# An antibody Fv against the sulfur carrier protein ThiS

The starting design was an antibody Fv that lay across a short helix and the adjoining loops of ThiS, a sulfur carrier protein from Bacillales. All structures and binding outcomes described here were computed, and none was measured.

Target sequence: MELIINGEKIRIPADESTVTGLLQHFNLHQKVVIVELNDEILAKESLSETLLSNGDKVEIVHFVGGG

Starting design: VH: EVQLVESGGGLVRPGRSLRLSCTVSGFELSERGMSWVRQAPGKGLEWISFIRSKFHGGTKEYAASVKGRFTISRDDSKNIAYLQMNSLKTEDTAVYYCTRMVFSPRGGRYYYYMNVWGQGTTVTVSS VL: DIQMTQSPSSLSASVGDRVTITCRTSQDINIWLAWYQQKPGKAPKLLIFDASKLFTGVPSRFSGSGSGTVFTLTISSLQPEDFAAYYCQQSLLGTLTFGQGTRLEIK

A model of the two together, with the target as the first chain:
Amino acid sequence: MELIINGEKIRIPADESTVTGLLQHFNLHQKVVIVELNDEILAKESLSETLLSNGDKVEIVHFVGGG
Amino acid sequence: EVQLVESGGGLVRPGRSLRLSCTVSGFELSERGMSWVRQAPGKGLEWISFIRSKFHGGTKEYAASVKGRFTISRDDSKNIAYLQMNSLKTEDTAVYYCTRMVFSPRGGRYYYYMNVWGQGTTVTVSS
Amino acid sequence: DIQMTQSPSSLSASVGDRVTITCRTSQDINIWLAWYQQKPGKAPKLLIFDASKLFTGVPSRFSGSGSGTVFTLTISSLQPEDFAAYYCQQSLLGTLTFGQGTRLEIK
């Protein structure tokens, strides 16, 4: 599957079907993130059920903690 | 490995009740919506019910053909979804599949599809 | 209730053929439609969602198109493993509905 992630074309394994799977692929599934899929900001609770397809535009913003 | 295993099917007389179970493994049921779809012998697929995840309110929907007779439920601590079938009719004879739901979000709404299916359990309602 | 009507109900085709199956809906469902494949004795598998999006792992010879009330599933070069039943499914709010199915058989 090929996605546009943060403006770059990136090929990911074909078995990644959901946003949570994408985050796990990048080792981001345990981090605080904001995800936008095709200009739709996703609720955190929705990530595990949200489908991805070839050509989707994904914006991922994650925070590194700091006081 | 993700698996859905249906159980509880069998031969029952009309008017009786039966409870189907869907035991899931390879994921946490609490994070997912679940659905039941049936298929009568030689016929097409008929969606009958779904239950949303706890995070999406745990709300339930039913097809008109079963509303008032069937109840979908879930026990997230046991990773089991259920279908309680009351007042069974001969037309309820079918293979019953449990399915795991996925969706496309748009404009604050969710459009549901079914990406993982069990192998089904057979219910026969006959006198 | 949203009625889902597939055409044809059945068809025979040869390996290598291009096949098109149509799903018509009784009301506008935007793009909220999926296609499923079911082989004899097996559970269905998701092929297409949102009318035209290919589910991960599905061969690229499968494609979907349409919006509103008319949708098509196309197989560009039929393979032996593609002989199966195919179902459309609408996902408008509140309930789900399948079409009656299309059987694709070996000629």
């Amino acid at each position: 599957m090929e996605l546009i992630i943060n403006g770059e074309k990136i090929r990911i394994p074909a078995d990644e079907s959901t946003v949570t799977g994408l985050l796990q692929h990048f080792n981001l599934h345990q981090k605080v993130v904001i995800v936008e899929l095709n200009d739709e900001i996703l609720a955190k609770e929705s990530l595990s059920e949200t489908l991805l397809s070839n050509g989707d535009k994904v914006e991922i913003v994650h925070f590194v903690g700091g006081g | 490995e993700v698996q859905l295993v249906e159980s509880g099917g069998g031969l029952v007389r009309p008017g009786r009740s039966l409870r189907l179970s869907c035991t899931v493994s390879g994921f946490e049921l609490s994070e997912r919506g679940m659905s039941w779809v049936r298929q009568a012998p030689g016929k097409g697929l008929e969606w009958i019910s779904f239950i949303r995840s706890k995070f999406h309110g745990g709300t339930k929907e039913y097809a008109a053909s079963v509303k008032g007779r069937f109840t979908i439920s879930r026990d997230d601590s046991k990773n089991i979804a259920y279908l309680q079938m009351n007042s069974l009719k001969t037309e309820d004879t079918a293979v019953y599949y449990c399915t795991r739901m996925v969706f496309s979000p748009r404009g604050g709404r969710y459009y549901y599809y079914m990406n993982v299916w069990g192998q089904g359990t057979t219910v026969t309602v006959s006198s | 209730d949203i009625q889902m009507t597939q055409s044809p109900s059945s068809l025979s085709a040869s390996v290598g053929d291009r096949v098109t199956i149509t799903c018509r809906t009784s009301q506008d469902i935007n793009i909220w439609l999926a296609w499923y494949q079911q082989k004899p004795g097996k559970a269905p598998k998701l092929l297409i969602f949102d009318a035209s999006k290919l589910f991960t792992g599905v061969p690229s010879r499968f494609s979907g198109s349409g919006s509103g009330t008319v949708f098509t599933l196309t197989i560009s070069s039929l393979q032996p493993e593609d002989f199966a039943a195919y179902y459309c499914q609408q996902s408008l709010l509140g309930t789900l509905t399948f079409g009656q199915g299309t059987r694709l058989e070996i000629k």

Residues are numbered sequentially along each chain, without an antibody numbering scheme. In CDR-H3, heavy-chain Phe103 paired its backbone with target Glu49 and Leu51, while the residues just beyond it reached Glu40 and Leu42. CDR-H1 and CDR-H2 met the target helix at Glu45, Ser46, Ser48 and Glu49. Light-chain Phe49, a framework residue, joined CDR-L2 in covering target Ala14, Ser17, Leu51 and Ser53. Each step was compared with the parent sequence, the best design up to that point.

## The aromatic contacts and CDR-H3

Under the first substitutions, heavy-chain phenylalanine 55 to tyrosine and light-chain phenylalanine 49 to tyrosine, predicted affinity went down. Heavy-chain Tyr55 still lay against target Glu45. Light-chain Tyr49 kept its contact with Leu51 and traded packing on Ser53 for hydrogen bonds to the backbone of Leu52 and Ser53. Those bonds may not have repaid the cost of removing water from a hydroxyl group.

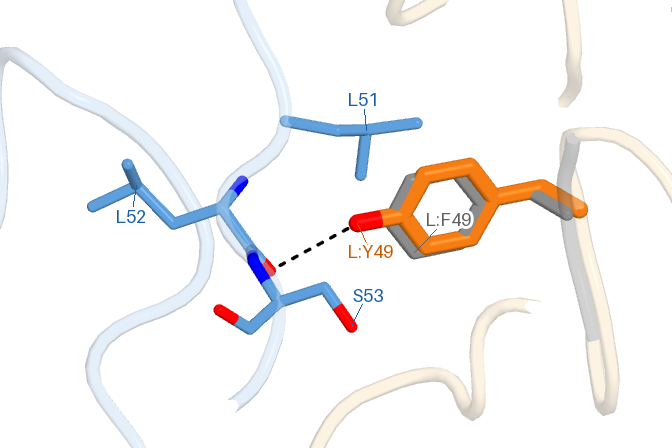
Light-chain phenylalanine 49 to tyrosine beside target Leu51, Leu52 and Ser53, with the old side chain gray, the new one orange and target residues blue. Here and below, any dashes link polar atoms that lie close in one sampled model; only those that persist from model to model count as bonds in the text.

The next change, heavy-chain arginine 32 to glycine, phenylalanine 103 to threonine and asparagine 115 to histidine, hurt modelled binding. Thr103 preserved the backbone pairing but lost the ring's contacts with target Ser46 and Thr50. Gly32 hardly reached Glu49, His115 stayed peripheral, and heavy-chain Gly33 lost its bond to Glu49. Smaller side chains probably left the helix less well covered.

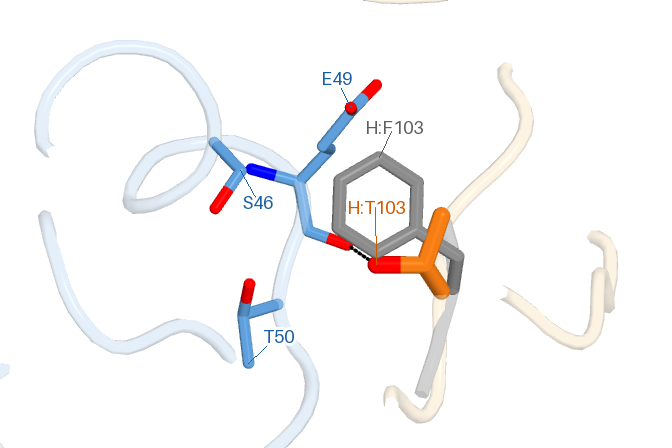
Heavy-chain phenylalanine 103 to threonine, with target Ser46, Glu49 and Thr50.

With heavy-chain phenylalanine 55 to leucine, histidine 56 to phenylalanine, phenylalanine 103 to histidine and proline 105 to valine in place, predicted binding rose. His103 retained the old ring's contacts and added a hydrogen bond to target Thr50, suggesting that a polar ring suited this polar surface. Leu55 stayed on Glu45, Phe56 covered Glu45 and Ser46, and Val105 exchanged Thr50 for Glu40 while keeping Leu42. No single substitution could be credited, and all four entered the parent sequence.

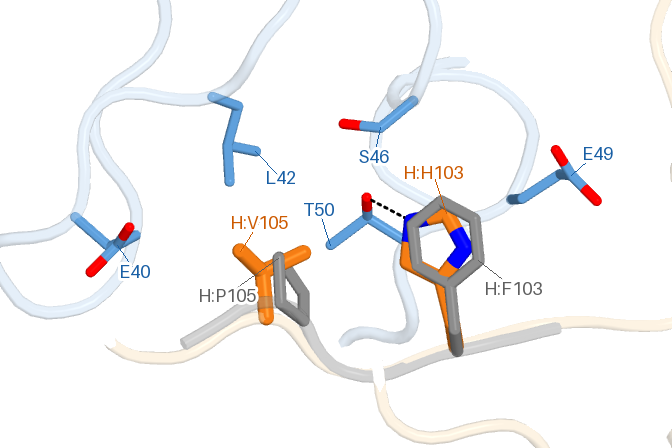
Heavy-chain phenylalanine 103 to histidine and proline 105 to valine, with target Glu40, Leu42, Ser46, Glu49 and Thr50.

## The target helix and its flanking loops

Heavy-chain arginine 32 to valine, with light-chain asparagine 30 to glycine, appeared inconsequential for predicted binding. Val32 gave up a hydrogen bond to the backbone of target Ser48 but still rested on Ser48 and Glu49, so a positive charge seemed dispensable there. Light-chain position 30 made no stable contact in either form. The pair was not adopted at this step.

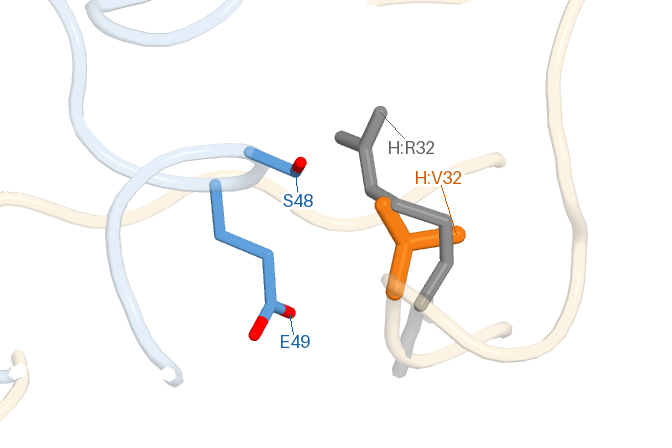
Heavy-chain arginine 32 to valine, with target Ser48 and Glu49.

Were heavy-chain glutamate 31 to glutamine, valine 105 to leucine and glycine 108 to phenylalanine adopted with light-chain phenylalanine 49 to valine, the target was expected to be held far more weakly. The complex could not be modelled reliably. In the parent sequence, these heavy-chain residues had met target Ser48, Glu40 and Leu42, and light-chain Phe49 had covered Leu51 and Ser53. Crowding near Glu40 or loss of the light-chain ring could have been responsible.

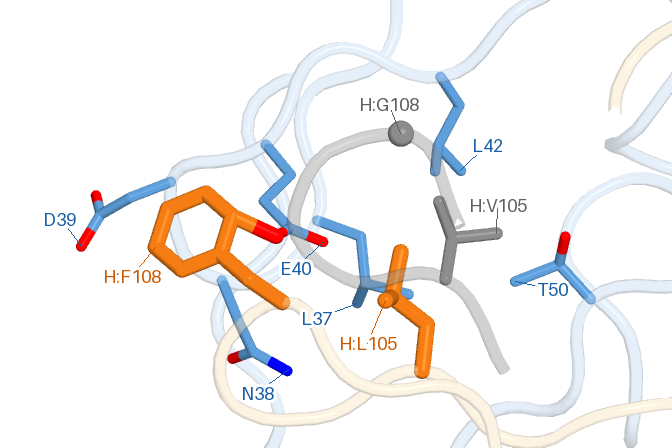
Heavy-chain valine 105 to leucine and glycine 108 to phenylalanine, near target Glu40, Leu42 and Thr50.

Under heavy-chain arginine 32 to threonine, serine 53 to aspartate and phenylalanine 56 to histidine, with light-chain threonine 56 to serine, computed affinity dropped sharply. No dependable arrangement emerged to show what became of the old contacts with the target helix, Ala14 and Ser17. Heavy-chain Ser53 had grazed target Glu49, so an aspartate there might have been repelled, although this was not tested alone.

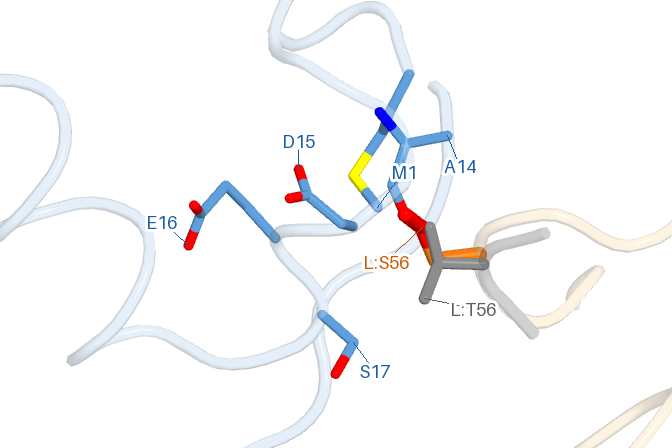
Light-chain threonine 56 to serine, near target Met1 and the loop from Ala14 to Ser17.

The combined change of heavy-chain arginine 32 to valine and leucine 55 to glycine, with light-chain asparagine 30 to glycine, helped predicted binding. Val32 again lay on target Ser48 and Glu49, Gly55 nearly withdrew from Glu45, and heavy-chain His103 gained a hydrogen bond to Ser46. Because the other two substitutions had been neutral together, Gly55 made the difference in this background, perhaps by relaxing the loop or removing a hydrophobic group from beside a charge. All three were carried forward.

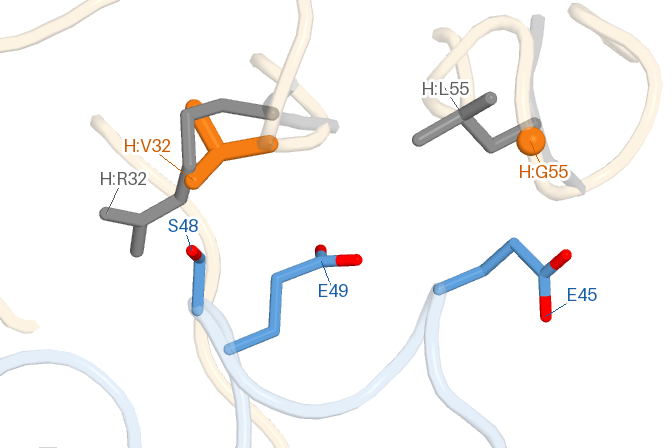
Heavy-chain arginine 32 to valine and leucine 55 to glycine, with target Glu45, Ser48 and Glu49.

## The periphery of the binding site

With light-chain isoleucine 31 to threonine and leucine 96 to phenylalanine in place, modelled binding stayed about level. Neither position engaged the target consistently, before or after. Heavy-chain Glu31 gained packing on target Ser48 and His103 lost its bond to Ser46, which suggested that this bond mattered little. The parent sequence was retained.

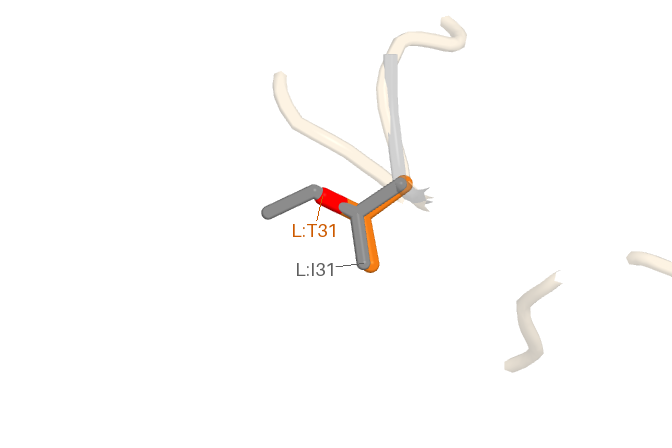
Light-chain isoleucine 31 to threonine, with no target residue near enough to be drawn.

Heavy-chain asparagine 115 to glycine, with light-chain serine 91 to alanine, appeared beneficial to predicted binding. Asn115 had only brushed target Ser17, and neither new residue made a lasting contact. However, heavy-chain His103 and Tyr112 both formed hydrogen bonds to target Glu49, while Val102 moved off it. The effect was presumably indirect, through a resettling of CDR-H3. Both substitutions joined the parent sequence.

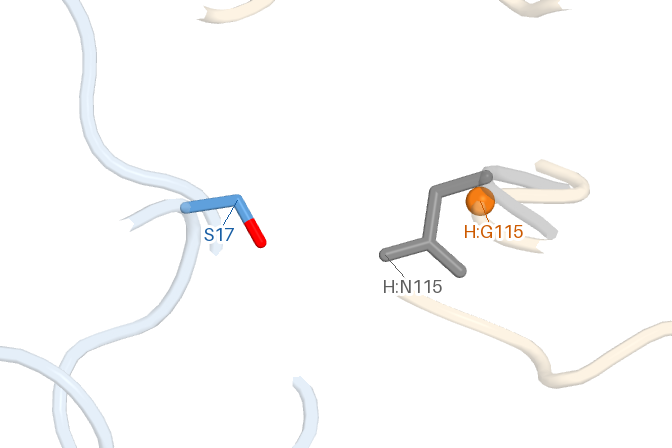
Heavy-chain asparagine 115 to glycine, with target Ser17.

## CDR-H2 and CDR-L2

Were heavy-chain phenylalanine 56 to glutamine and light-chain phenylalanine 55 to isoleucine adopted, the predicted hold on the target would weaken. Gln56 left target Glu45 and only skimmed Ser46 and Glu49, while Ile55 kept Leu51 but lost Ser17. Heavy-chain Tyr112 also released Glu49. Each ring had spanned two target residues, a reach that the replacements apparently lacked.

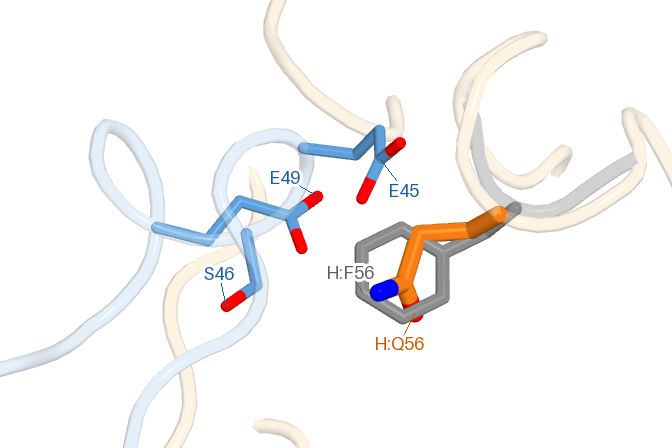
Heavy-chain phenylalanine 56 to glutamine, with target Glu45, Ser46 and Glu49.

Under heavy-chain phenylalanine 56 to tryptophan and light-chain threonine 56 to proline, computed affinity declined. Trp56 kept the old contacts, extended to target Ala43 and bonded to Glu49. Pro56 reached Met1 but lost the hydrogen bond to the Ala14 backbone. The broader contact did not explain the decline; an oversized indole or the rigidity of proline may have contributed.

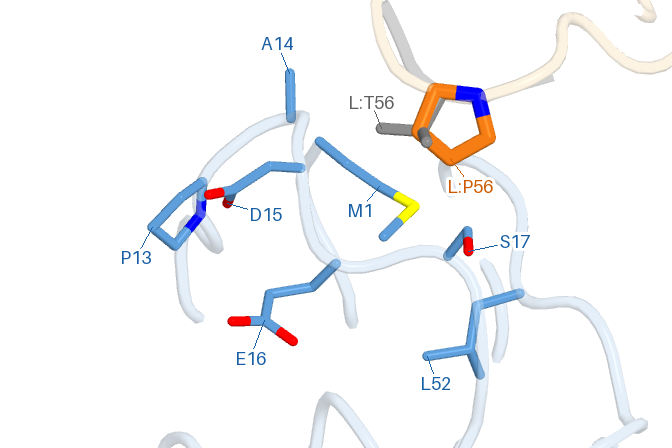
Light-chain threonine 56 to proline, with target Met1, the loop from Pro13 to Ser17, and Leu52.

The change of heavy-chain glutamate 31 to tyrosine and glycine 55 to phenylalanine, with light-chain isoleucine 31 to aspartate, was predicted to hurt binding. Tyr31 lost the hydrogen bond and close fit to target Ser48, and light-chain Asp31 remained out of contact. Heavy-chain Phe55 settled on Glu45 as Phe56 lost it, suggesting that the neighbouring rings competed for one surface.

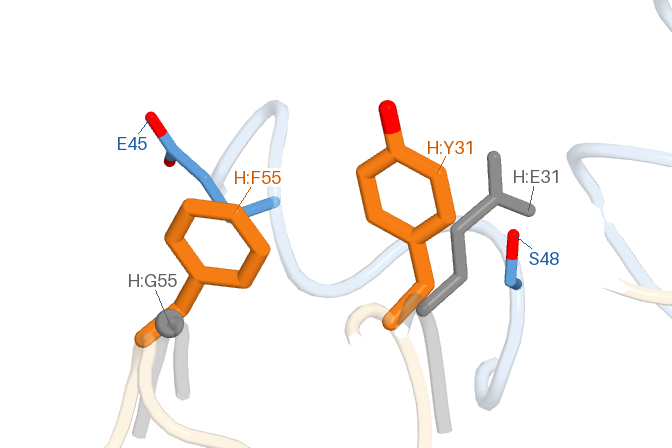
Heavy-chain glutamate 31 to tyrosine and glycine 55 to phenylalanine, with target Glu45 and Ser48.

With light-chain leucine 54 to arginine and threonine 56 to isoleucine in place, predicted binding was essentially unchanged. Position 54 remained at the fringe of target Ser53. Ile56 lost the bond to Ala14 but spread across Met1 and the loop from Ala14 to Ser17, so hydrophobic contact may have stood in for the hydrogen bond. Neither substitution was kept.

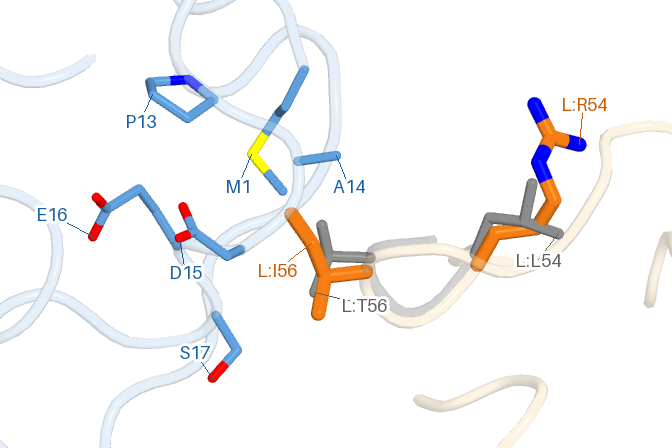
Light-chain threonine 56 to isoleucine and leucine 54 to arginine, with target Met1 and the loop from Pro13 to Ser17.

## Around target Glu49 and Leu51

Heavy-chain glycine 55 to tyrosine, phenylalanine 56 to arginine, methionine 101 to asparagine and valine 102 to leucine together appeared strongly detrimental to modelled binding. Tyr55 lay on target Glu45, but Arg56 found no stable partner despite the nearby glutamates. Asn101, like methionine, scarcely met Glu49, and Leu102 added Glu49 to its contact with Leu51. Losing the ring at 56 while restoring bulk at 55 was a plausible cause.

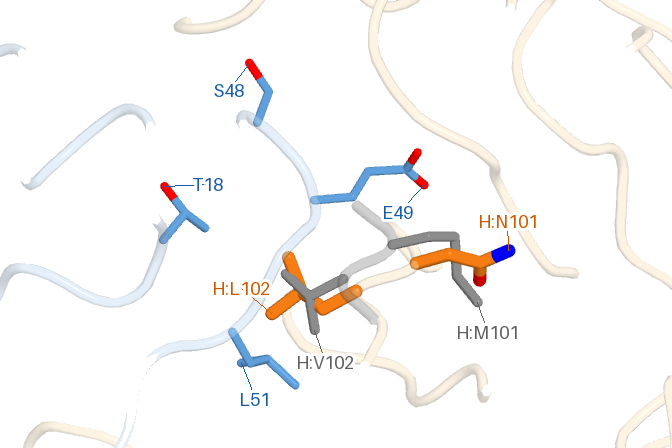
Heavy-chain valine 102 to leucine and methionine 101 to asparagine, with target Thr18, Ser48, Glu49 and Leu51.

Were heavy-chain glycine 33 to arginine, arginine 100 to serine, arginine 106 to proline and tyrosine 113 to glutamine adopted, the target was expected to be held much less tightly. No trustworthy model of the complex resulted. Gly33 had bonded to target Glu49 through its backbone, and Arg100 to the backbone of Ser48, whereas Arg106 and Tyr113 had been marginal contacts. A long side chain at 33 might have obstructed this close approach.

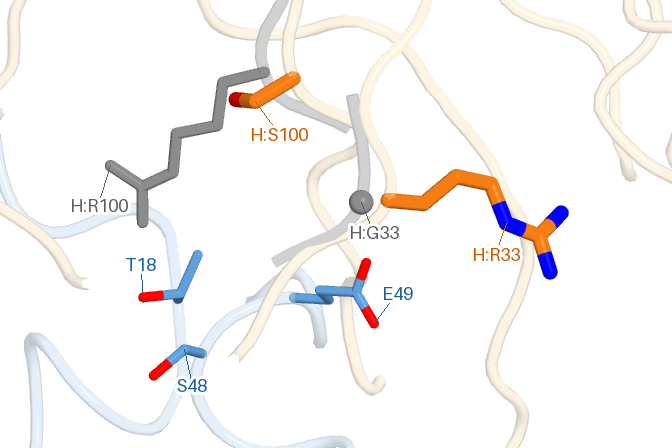
Heavy-chain glycine 33 to arginine and arginine 100 to serine, laid onto the parent's pose near target Thr18, Ser48 and Glu49.

Under light-chain phenylalanine 49 to asparagine and phenylalanine 55 to tyrosine, predicted affinity fell steeply. Asn49 still touched target Leu51 but lost Ser53, while Tyr55 preserved the contacts with Ser17 and Leu51. Both substitutions added polarity around a leucine, which probably weakened the hydrophobic patch more than the modest change in contacts implied.

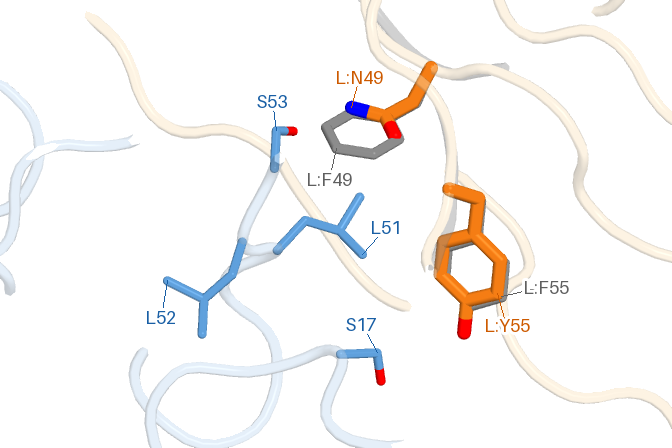
Light-chain phenylalanine 49 to asparagine and phenylalanine 55 to tyrosine, with target Ser17, Leu51, Leu52 and Ser53.

## What ThiS wanted from a binder

The best design had a confidently modelled interface and was predicted to bind far better than the start. It carried heavy-chain Val32, Gly55, Phe56, His103, Val105 and Gly115, with light-chain Gly30 and Ala91.

Final design: VH: EVQLVESGGGLVRPGRSLRLSCTVSGFELSEVGMSWVRQAPGKGLEWISFIRSKGFGGTKEYAASVKGRFTISRDDSKNIAYLQMNSLKTEDTAVYYCTRMVHSVRGGRYYYYMGVWGQGTTVTVSS VL: DIQMTQSPSSLSASVGDRVTITCRTSQDIGIWLAWYQQKPGKAPKLLIFDASKLFTGVPSRFSGSGSGTVFTLTISSLQPEDFAAYYCQQALLGTLTFGQGTRLEIK

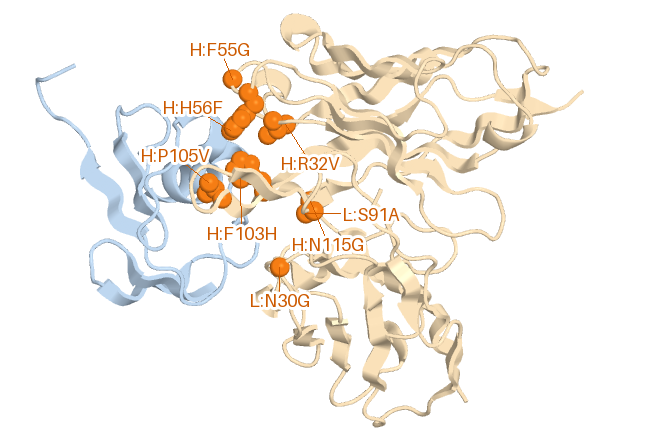
The final complex, with the target pale blue, the binder pale orange and side chains that differ from the start as orange spheres.

The predictions favored polar partners for target Glu49, supplied by heavy-chain His103, Tyr112 and the backbone of Gly33. The ring of His103 also covered Ser46 and Thr50, while its backbone paired with Glu49 and Leu51. Heavy-chain Glu31 and Arg100 provided hydrogen bonds to Ser48, with a compact Val32 alongside. Target Glu45 and Ser46 were best served by heavy-chain Phe56 next to a glycine at 55, and Glu40 by Val105 and the backbones of Gly107 and Gly108.

Target Leu51 favored nonpolar surroundings, formed by heavy-chain Val102 and light-chain Phe49 and Phe55. Light-chain position 56 accepted threonine or isoleucine against the Ala14 loop.

Since substitutions were made in groups, the cautions were provisional. The predictions argued against replacing either of those light-chain phenylalanines or heavy-chain Phe56, against bulk at heavy-chain positions 33, 55 and 108, and against assuming that an extra hydrogen bond or a wider contact would improve binding.